A phenylalanine on a loop stands out in this site on the bacterial toxin 50 domain-containing protein from Gordonia sp., with acidic residues beside it and a helical surface nearby. The binder is a nanobody. Nothing here has been assayed: all structures and effects on binding are computed predictions.

Target sequence: MSKPRSRLISKPDHEFATVKGFTTAIHFGKQAKHLPGQLNYDATKSTITIGITRLQTLVELKAGTGRWEGRAGNKAVIDFGEVIGKHRDPKTGRSADTDRGTVHYSKTGAHVVPAAPNPRKGVHP

Starting nanobody: QVQLQESGGGLVQAGGSLRLSCTTSGLTSRILVVSWFRQAPGEEREFVGAILRVLGWTDYADSVKGRFTISRDNAKNTFYLQMNSLKTEDTAVYYCAADARIAPGSRALKEYWGQGTQVTVSS

Predicted structure:
Amino acid sequence: MSKPRSRLISKPDHEFATVKGFTTAIHFGKQAKHLPGQLNYDATKSTITIGITRLQTLVELKAGTGRWEGRAGNKAVIDFGEVIGKHRDPKTGRSADTDRGTVHYSKTGAHVVPAAPNPRKGVHP
Amino acid sequence: QVQLQESGGGLVQAGGSLRLSCTTSGLTSRILVVSWFRQAPGEEREFVGAILRVLGWTDYADSVKGRFTISRDNAKNTFYLQMNSLKTEDTAVYYCAADARIAPGSRALKEYWGQGTQVTVSS
Repeated sequence: MSKPRSRLISKPDHEFATVKGFTTAIHFGKQAKHLPGQLNYDATKSTITIGITRLQTLVELKAGTGRWEGRAGNKAVIDFGEVIGKHRDPKTGRSADTDRGTVHYSKTGAHVVPAAPNPRKGVHP
Repeated sequence: QVQLQESGGGLVQAGGSLRLSCTTSGLTSRILVVSWFRQAPGEEREFVGAILRVLGWTDYADSVKGRFTISRDNAKNTFYLQMNSLKTEDTAVYYCAADARIAPGSRALKEYWGQGTQVTVSS
């Protein structure tokens, strides 16, 4: 008599930060739509252009900052301080490099969608 | 505190293979990511690849993709760089580095480095 294997992180408190009770660990399946070369990658959407290990590191550094959005309060627009990908304007189809992304939190993990760049920014310390 | 030490470097003929080890000690549960870098004489340090300690996902520089593989051994707190199809341009000092939390629950990360191990690829 054995239980099915859990897909939840067994020891999350020491390995990944939490923000408002959400894990900051990236859920790969949700992230993959924005990662070139993945099975469910959608080239018509915004694209992450840095590696997944760098993206996870930036989320750990920056999670909890930025402007929270959405009715459920489960996503935030964050300035990552370096180009993370390309934002595709859905109205025009044009893409531009961006250092901003929306982190979408859920019980099973986070994923980052590139967001439109700000016109101007200061240097981060 | 986290300490890292590389081993397994040496002289190898072009086309050959070599496996480097990065042994970690100290507060190893705080390590988020382990990265490999290399530096040839007179050149800037170059990213080679990285692995997330817990999730096991990897990234590689284009120059080594398909030839180099990073892995880990949970029981030994050790990370490996398997280098196949070596070329003379892979000659460098190879370093492992870790980004680790400075305290439980902190978003702040500190970077720790090994001493480096020489890899020489002869034609």

Numbering runs sequentially along each chain, not by an antibody scheme, and residues are the nanobody's unless marked as the target's. Its binding loops, CDR1 to CDR3, all reach that phenylalanine, target F16. Each variant is built on the incumbent, the best design so far, and compared with it.

## Variant 1

L52 in CDR2 rests against target T53 and Q56. In CDR3, R101 touches target F16 and forms a salt bridge with target E60, while L109 meets target L61. Is L52S/R101K/L109F better, worse or the same for binding?

Prediction: Far worse, and the starting design stays. The variant has no reliable modelled placement, so contacts cannot show which replacement is responsible.

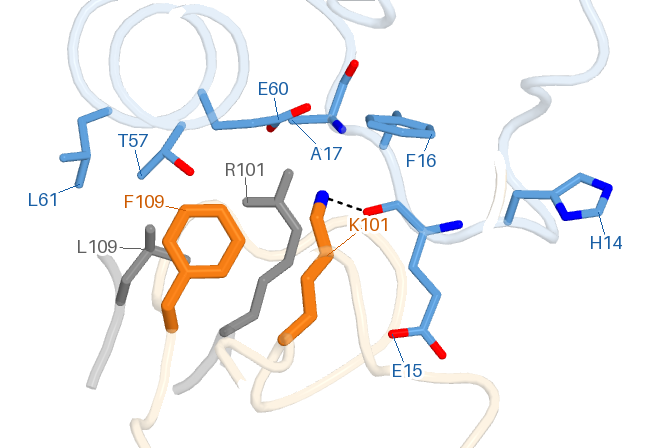
R101K and L109F near target F16, E60 and L61, with old side chains gray, new ones orange and target residues blue. These views use one predicted model apiece and draw its polar contacts as dashes; the text counts only contacts that most of the models share.

## Variant 2

W57 in CDR2 lies against target I26, F28 and I52, and R101 pairs with target E60. Is binding preserved in W57L/R101K?

Prediction: Preserved and improved, making this the incumbent. L57 keeps target F28 and I52 but loses target I26. K101 retains the salt bridge and trades contact with target F16 for a hydrogen bond to the backbone of target E15. Leucine seems sufficient for the hydrophobic patch, though neither replacement can be credited alone.

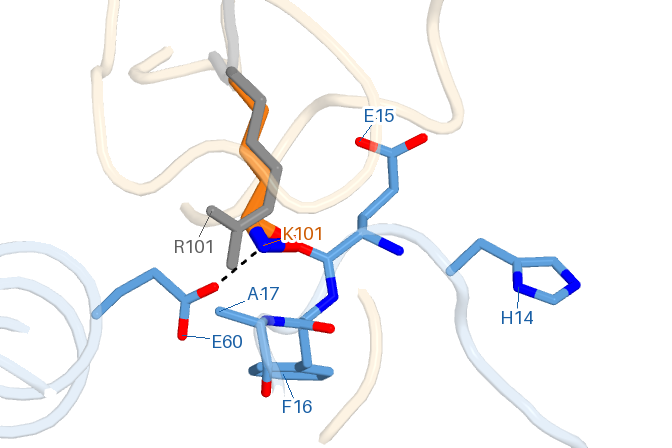
R101K beside target E15, F16 and E60.

## Variant 3

L32 in CDR1 contacts target F16, T57 and E60. D59 in CDR2 hydrogen-bonds to the backbone of target I52 and T53 and to the latter's side chain. K101 pairs with target E60. Does L32T/D59L/K101N enhance binding?

Prediction: No, computed binding falls sharply, with no dependable pose. Leucine cannot make aspartate's hydrogen bonds, asparagine lacks lysine's charge, and threonine offers less nonpolar surface; any of these may matter.

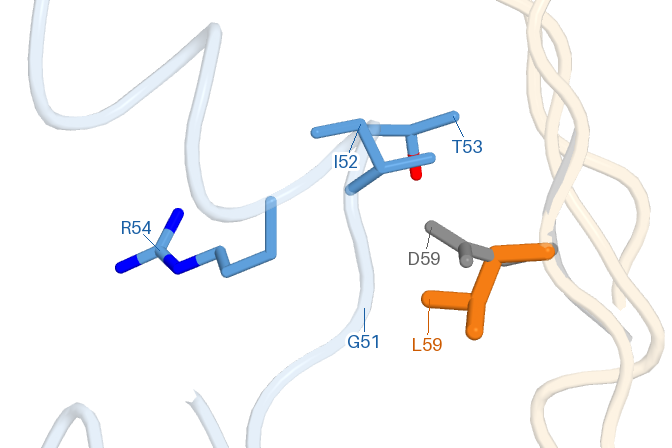
D59L, overlaid on the incumbent's pose, near target G51, I52 and T53.

## Variant 4

S29 in CDR1 grazes target D13 and E15, K101 bonds to target E15 and E60, and A108 in CDR3 makes no lasting contact. Would dropping S29N/K101R/A108G mean missing a better binder?

Prediction: Yes, it is expected to bind better and becomes the incumbent. R101 keeps the bridge to target E60, lies along target H14 and E15, and hydrogen-bonds to that histidine's backbone. N29 remains peripheral and G108 has no stable contact, while the unchanged R53 gains a salt bridge with target E15. Closer engagement of the acidic loop may explain the gain.

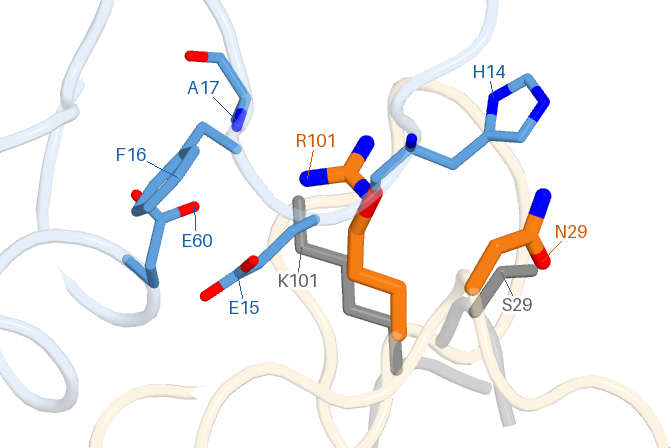
K101R and S29N with target H14, E15 and E60.

## Variant 5

In CDR2, R53 forms salt bridges with target D13 and E15, and L55 leans on target F16. L109 meets target L61. Is R53I/L55V/L109M better, worse or the same as the incumbent?

Prediction: Far worse, with no convincing bound arrangement. Losing the positive charge opposite the acidic loop is a plausible cause, although the leucine replacements may contribute.

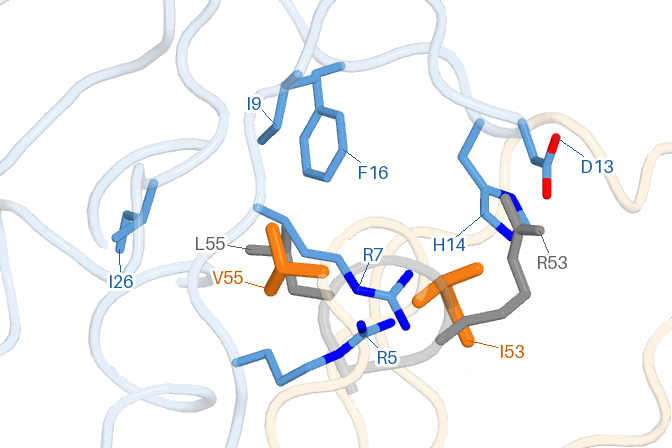
L55V and R53I near target D13, F16 and I26.

## Variant 6

In CDR2, I51 brushes target T53, and V54 sits against target E15 and F16. Is binding preserved in I51N/V54D?

Prediction: No, modelled binding is greatly reduced and the pose is uncertain. D54 could be repelled by target E15, while a polar N51 might unsettle the nanobody's own packing.

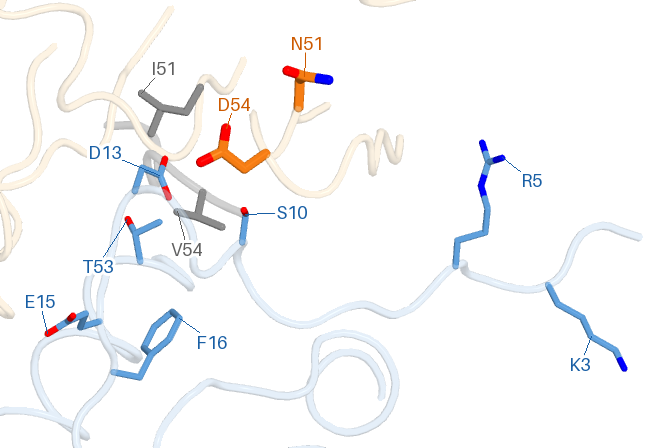
V54D and I51N with target E15, F16 and T53.

## Variant 7

L52 contacts target T53 and Q56, R53 pairs with target D13 and E15, and L55 touches target F16. Does L52P/R53E/L55I enhance binding?

Prediction: No, expected binding drops steeply, and no trustworthy complex emerges. Glutamate probably turns attraction to the acidic loop into repulsion, and proline may distort CDR2.

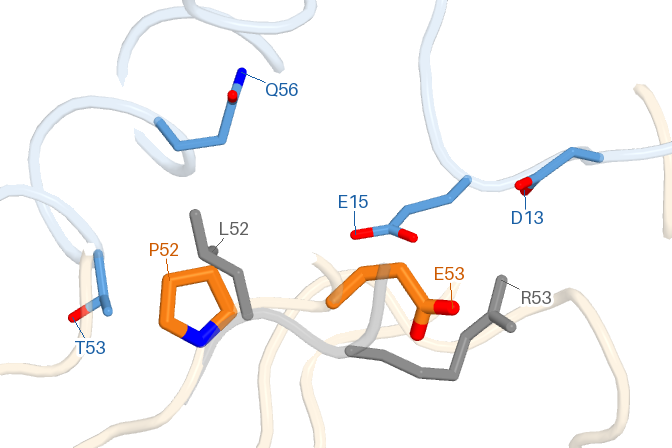
L52P and R53E, overlaid on the incumbent's pose, near target D13, E15, T53 and Q56.

## Variant 8

I31 in CDR1 skims target E15, L52 meets target T53 and Q56, and V54 contacts target E15 and F16. Would leaving out I31L/L52I/V54D mean missing a better binder?

Prediction: No, computed binding declines severely, without a settled pose. V54D again accompanies a large loss, which fits charge repulsion but does not isolate it.

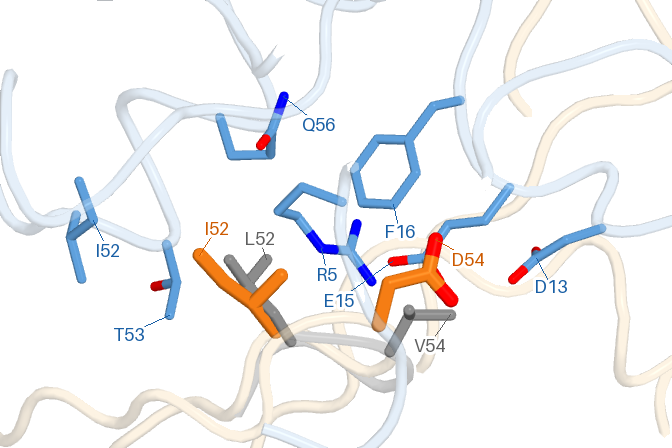
L52I and V54D, overlaid on the incumbent's pose, near target E15, F16, T53 and Q56.

## Variant 9

N29 lightly touches target D13, H14 and E15. L52 rests on target T53 and Q56, and T58 in CDR2 grazes target I52 and T53. Is N29Y/L52E/T58Q better, worse or the same?

Prediction: Far worse, with the nanobody's placement unresolved. One possible cost is putting a charge where leucine lies against the target helix.

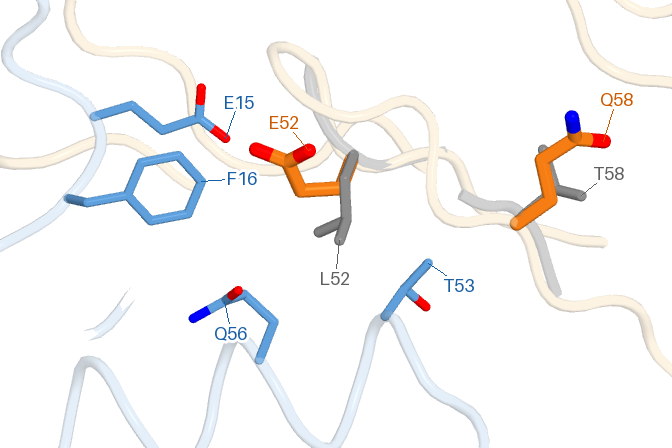
L52E and T58Q, overlaid on the incumbent's pose, with target T53 and Q56.

## Variant 10

R53 bridges to target D13 and E15. In CDR3, P104 has no persistent contact, while R107 lies against target L61 and K62 and hydrogen-bonds to the backbone of target A63. Is binding preserved in R53A/P104H/R107D?

Prediction: No, modelled binding is much reduced, with no credible pose. Removing both arginines probably sacrifices polar anchors in separate parts of the site.

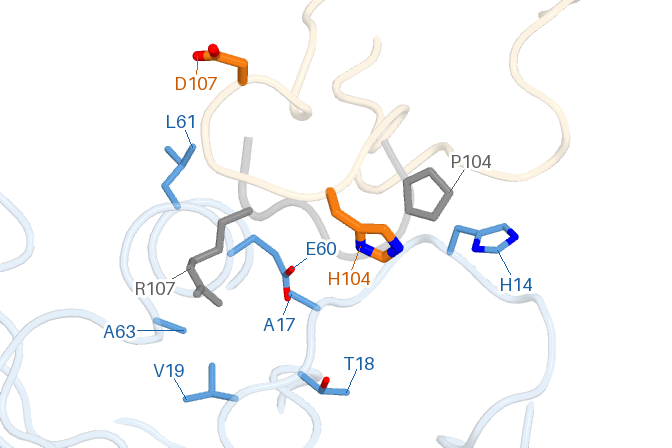
R107D and P104H, overlaid on the incumbent's pose, near target E60, L61 and A63.

## Variant 11

N29 skirts the target's acidic loop, and V33 in CDR1 only just reaches target T53 and T57. Does N29S/V33D enhance binding?

Prediction: No, expected binding is far weaker and the pose is unclear. Earlier incumbents carry S29, so suspicion falls on D33, whose charge may be poorly accommodated at the interface.

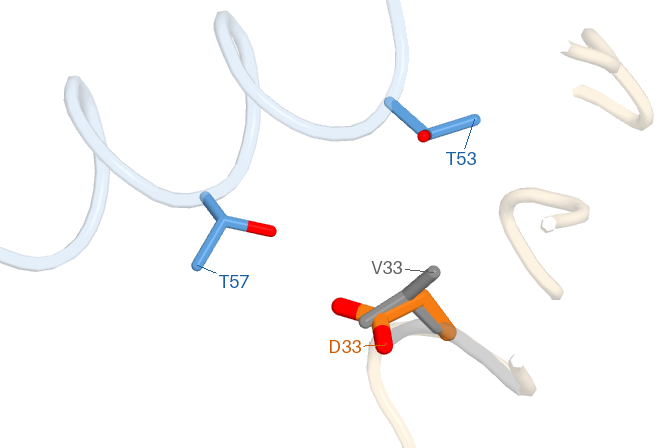
V33D, overlaid on the incumbent's pose, beside target T53 and T57.

## Variant 12

N29 brushes target D13, H14 and E15, and V54 meets target E15 and F16. R101 contacts target H14 and E15 and pairs with target E60. Would dropping N29S/V54F/R101Y mean missing a better binder?

Prediction: No, computed binding declines. S29 grazes target H14, and F54 adds that histidine to valine's contacts. Y101 still touches target H14 and E15 but offers target E60 a hydrogen bond in place of a salt bridge. The added aromatic surface may not repay the lost charge.

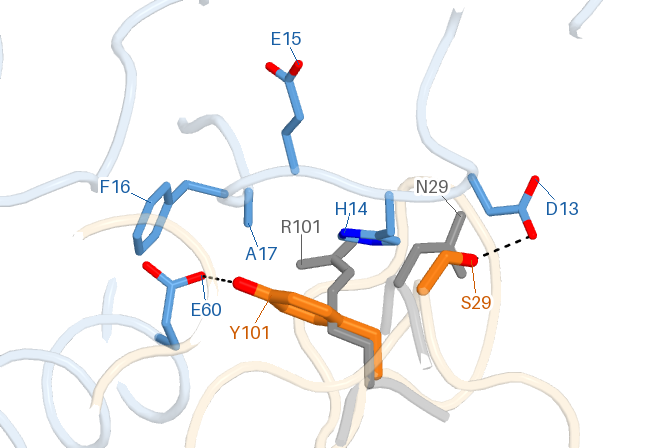
R101Y and N29S near target H14, E15 and E60.

## Variant 13

L57 nestles against target F28 and I52, and L109 against target L61. Is L57P/L109P better, worse or the same?

Prediction: Far worse, with no reliable pose. Proline has less reach than leucine and constrains the backbone, so both hydrophobic contact and loop shape could suffer.

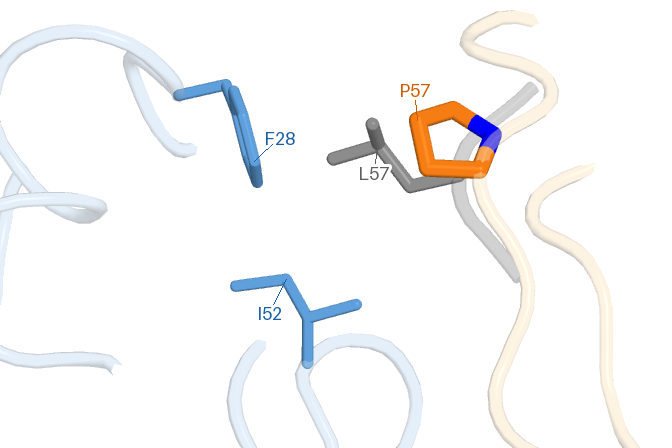
L57P, overlaid on the incumbent's pose, beside target F28 and I52.

## Variant 14

R30 in CDR1 grazes target H14, V54 contacts target E15 and F16, and D99 in CDR3 has no stable contact. Is binding preserved in R30Y/V54Q/D99H?

Prediction: Preserved and improved, and this becomes the incumbent. Y30 and the unchanged N29 now settle against target H14. Q54 keeps valine's contacts and adds a hydrogen bond to target D13, while H99 makes no lasting contact. An aromatic ring beside histidine and a neutral donor beside aspartate both plausibly help, but their effects are not separated.

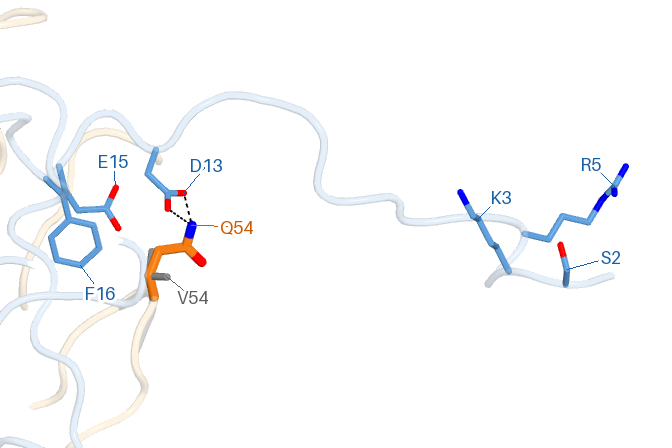
V54Q with target D13, E15 and F16.

## Variant 15

L32 touches target E15, F16, T57 and E60. A50 in CDR2 sits against target T53, and R53 pairs with target E15. Does L32I/A50V/R53T enhance binding?

Prediction: No, modelled binding falls greatly, leaving no dependable pose. Threonine cannot keep the salt bridge, and the branching of I32 or the bulk of V50 may fit poorly.

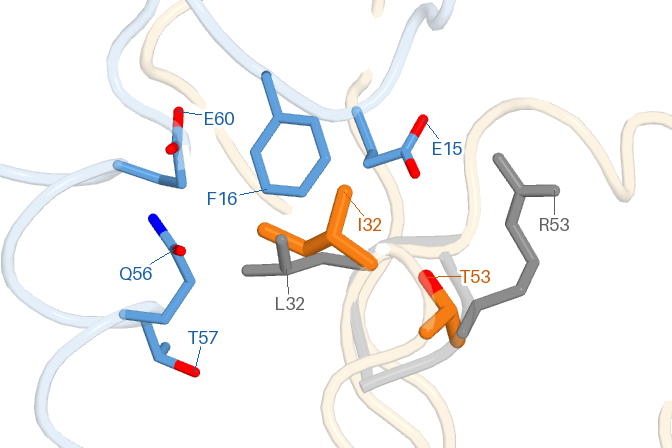
L32I and R53T, overlaid on the incumbent's pose, near target E15, F16, T57 and E60.

## Variant 16

Y30 rests on target H14, L32 spans target E15, F16, T57 and E60, and R53 bridges to target E15. Would omitting Y30R/L32I/R53F mean missing a better binder?

Prediction: No, expected binding declines sharply. R30 merely brushes target E15, I32 keeps only that residue, and F53 has no stable contact. N29 loses its hold on target H14, although H99 now meets target T57. The lost salt bridge and thinner CDR1 packing probably outweigh that addition.

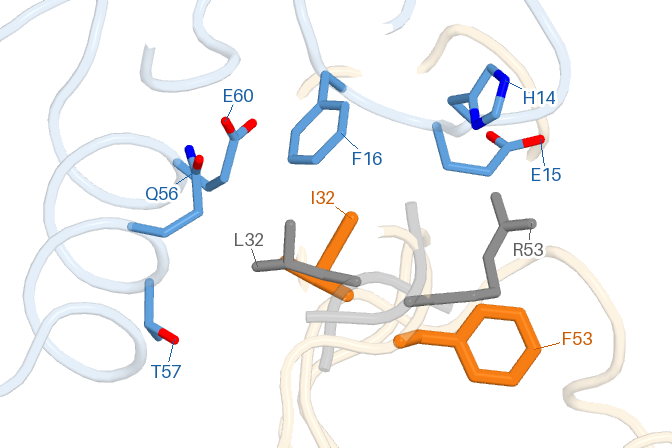
L32I and R53F with target E15, F16, T57 and E60.

## What the target wants

The best design is variant 14, predicted to bind far better than the start, with a confidently modelled interface. It carries S29N/R30Y/V54Q/W57L/D99H/A108G, position 101 having returned to arginine.

Final nanobody: QVQLQESGGGLVQAGGSLRLSCTTSGLTNYILVVSWFRQAPGEEREFVGAILRQLGLTDYADSVKGRFTISRDNAKNTFYLQMNSLKTEDTAVYYCAAHARIAPGSRGLKEYWGQGTQVTVSS

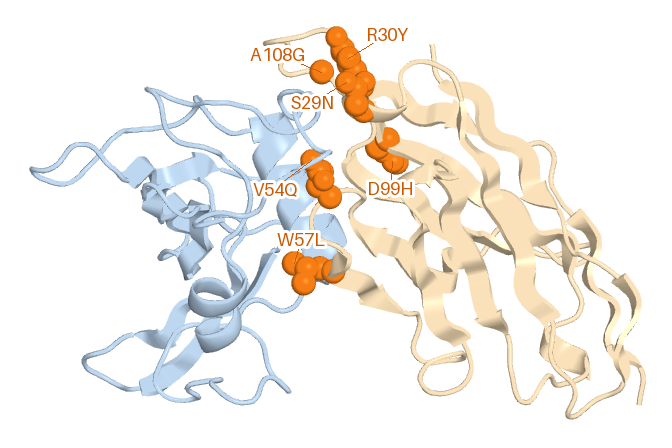
The whole final complex, with the target pale blue, the nanobody pale orange and side chains that differ from the start as orange spheres.

Around the target's acidic residues, the predictions favor positive charges and hydrogen-bond donors: R53 facing target E15, arginine or lysine at 101 facing target E60, and Q54 reaching target D13. N29 and Y30 cover target H14.

Nonpolar contact comes largely from leucines: L32 and L55 on target F16, L52 on target T53 and Q56, L57 on target F28 and I52, and L109 on target L61. A small A50 and a hydrogen-bonding D59 meet target T53, and R107 holds the backbone of target A63.

The predictions disfavor variants that remove R53 or the charge at 101, put acids at 33, 52, 53, 54 or 107, or exchange contact leucines for proline. Even leucine-to-isoleucine replacements appear only in variants with large predicted losses. Because every variant combines replacements, each of these preferences remains an inference.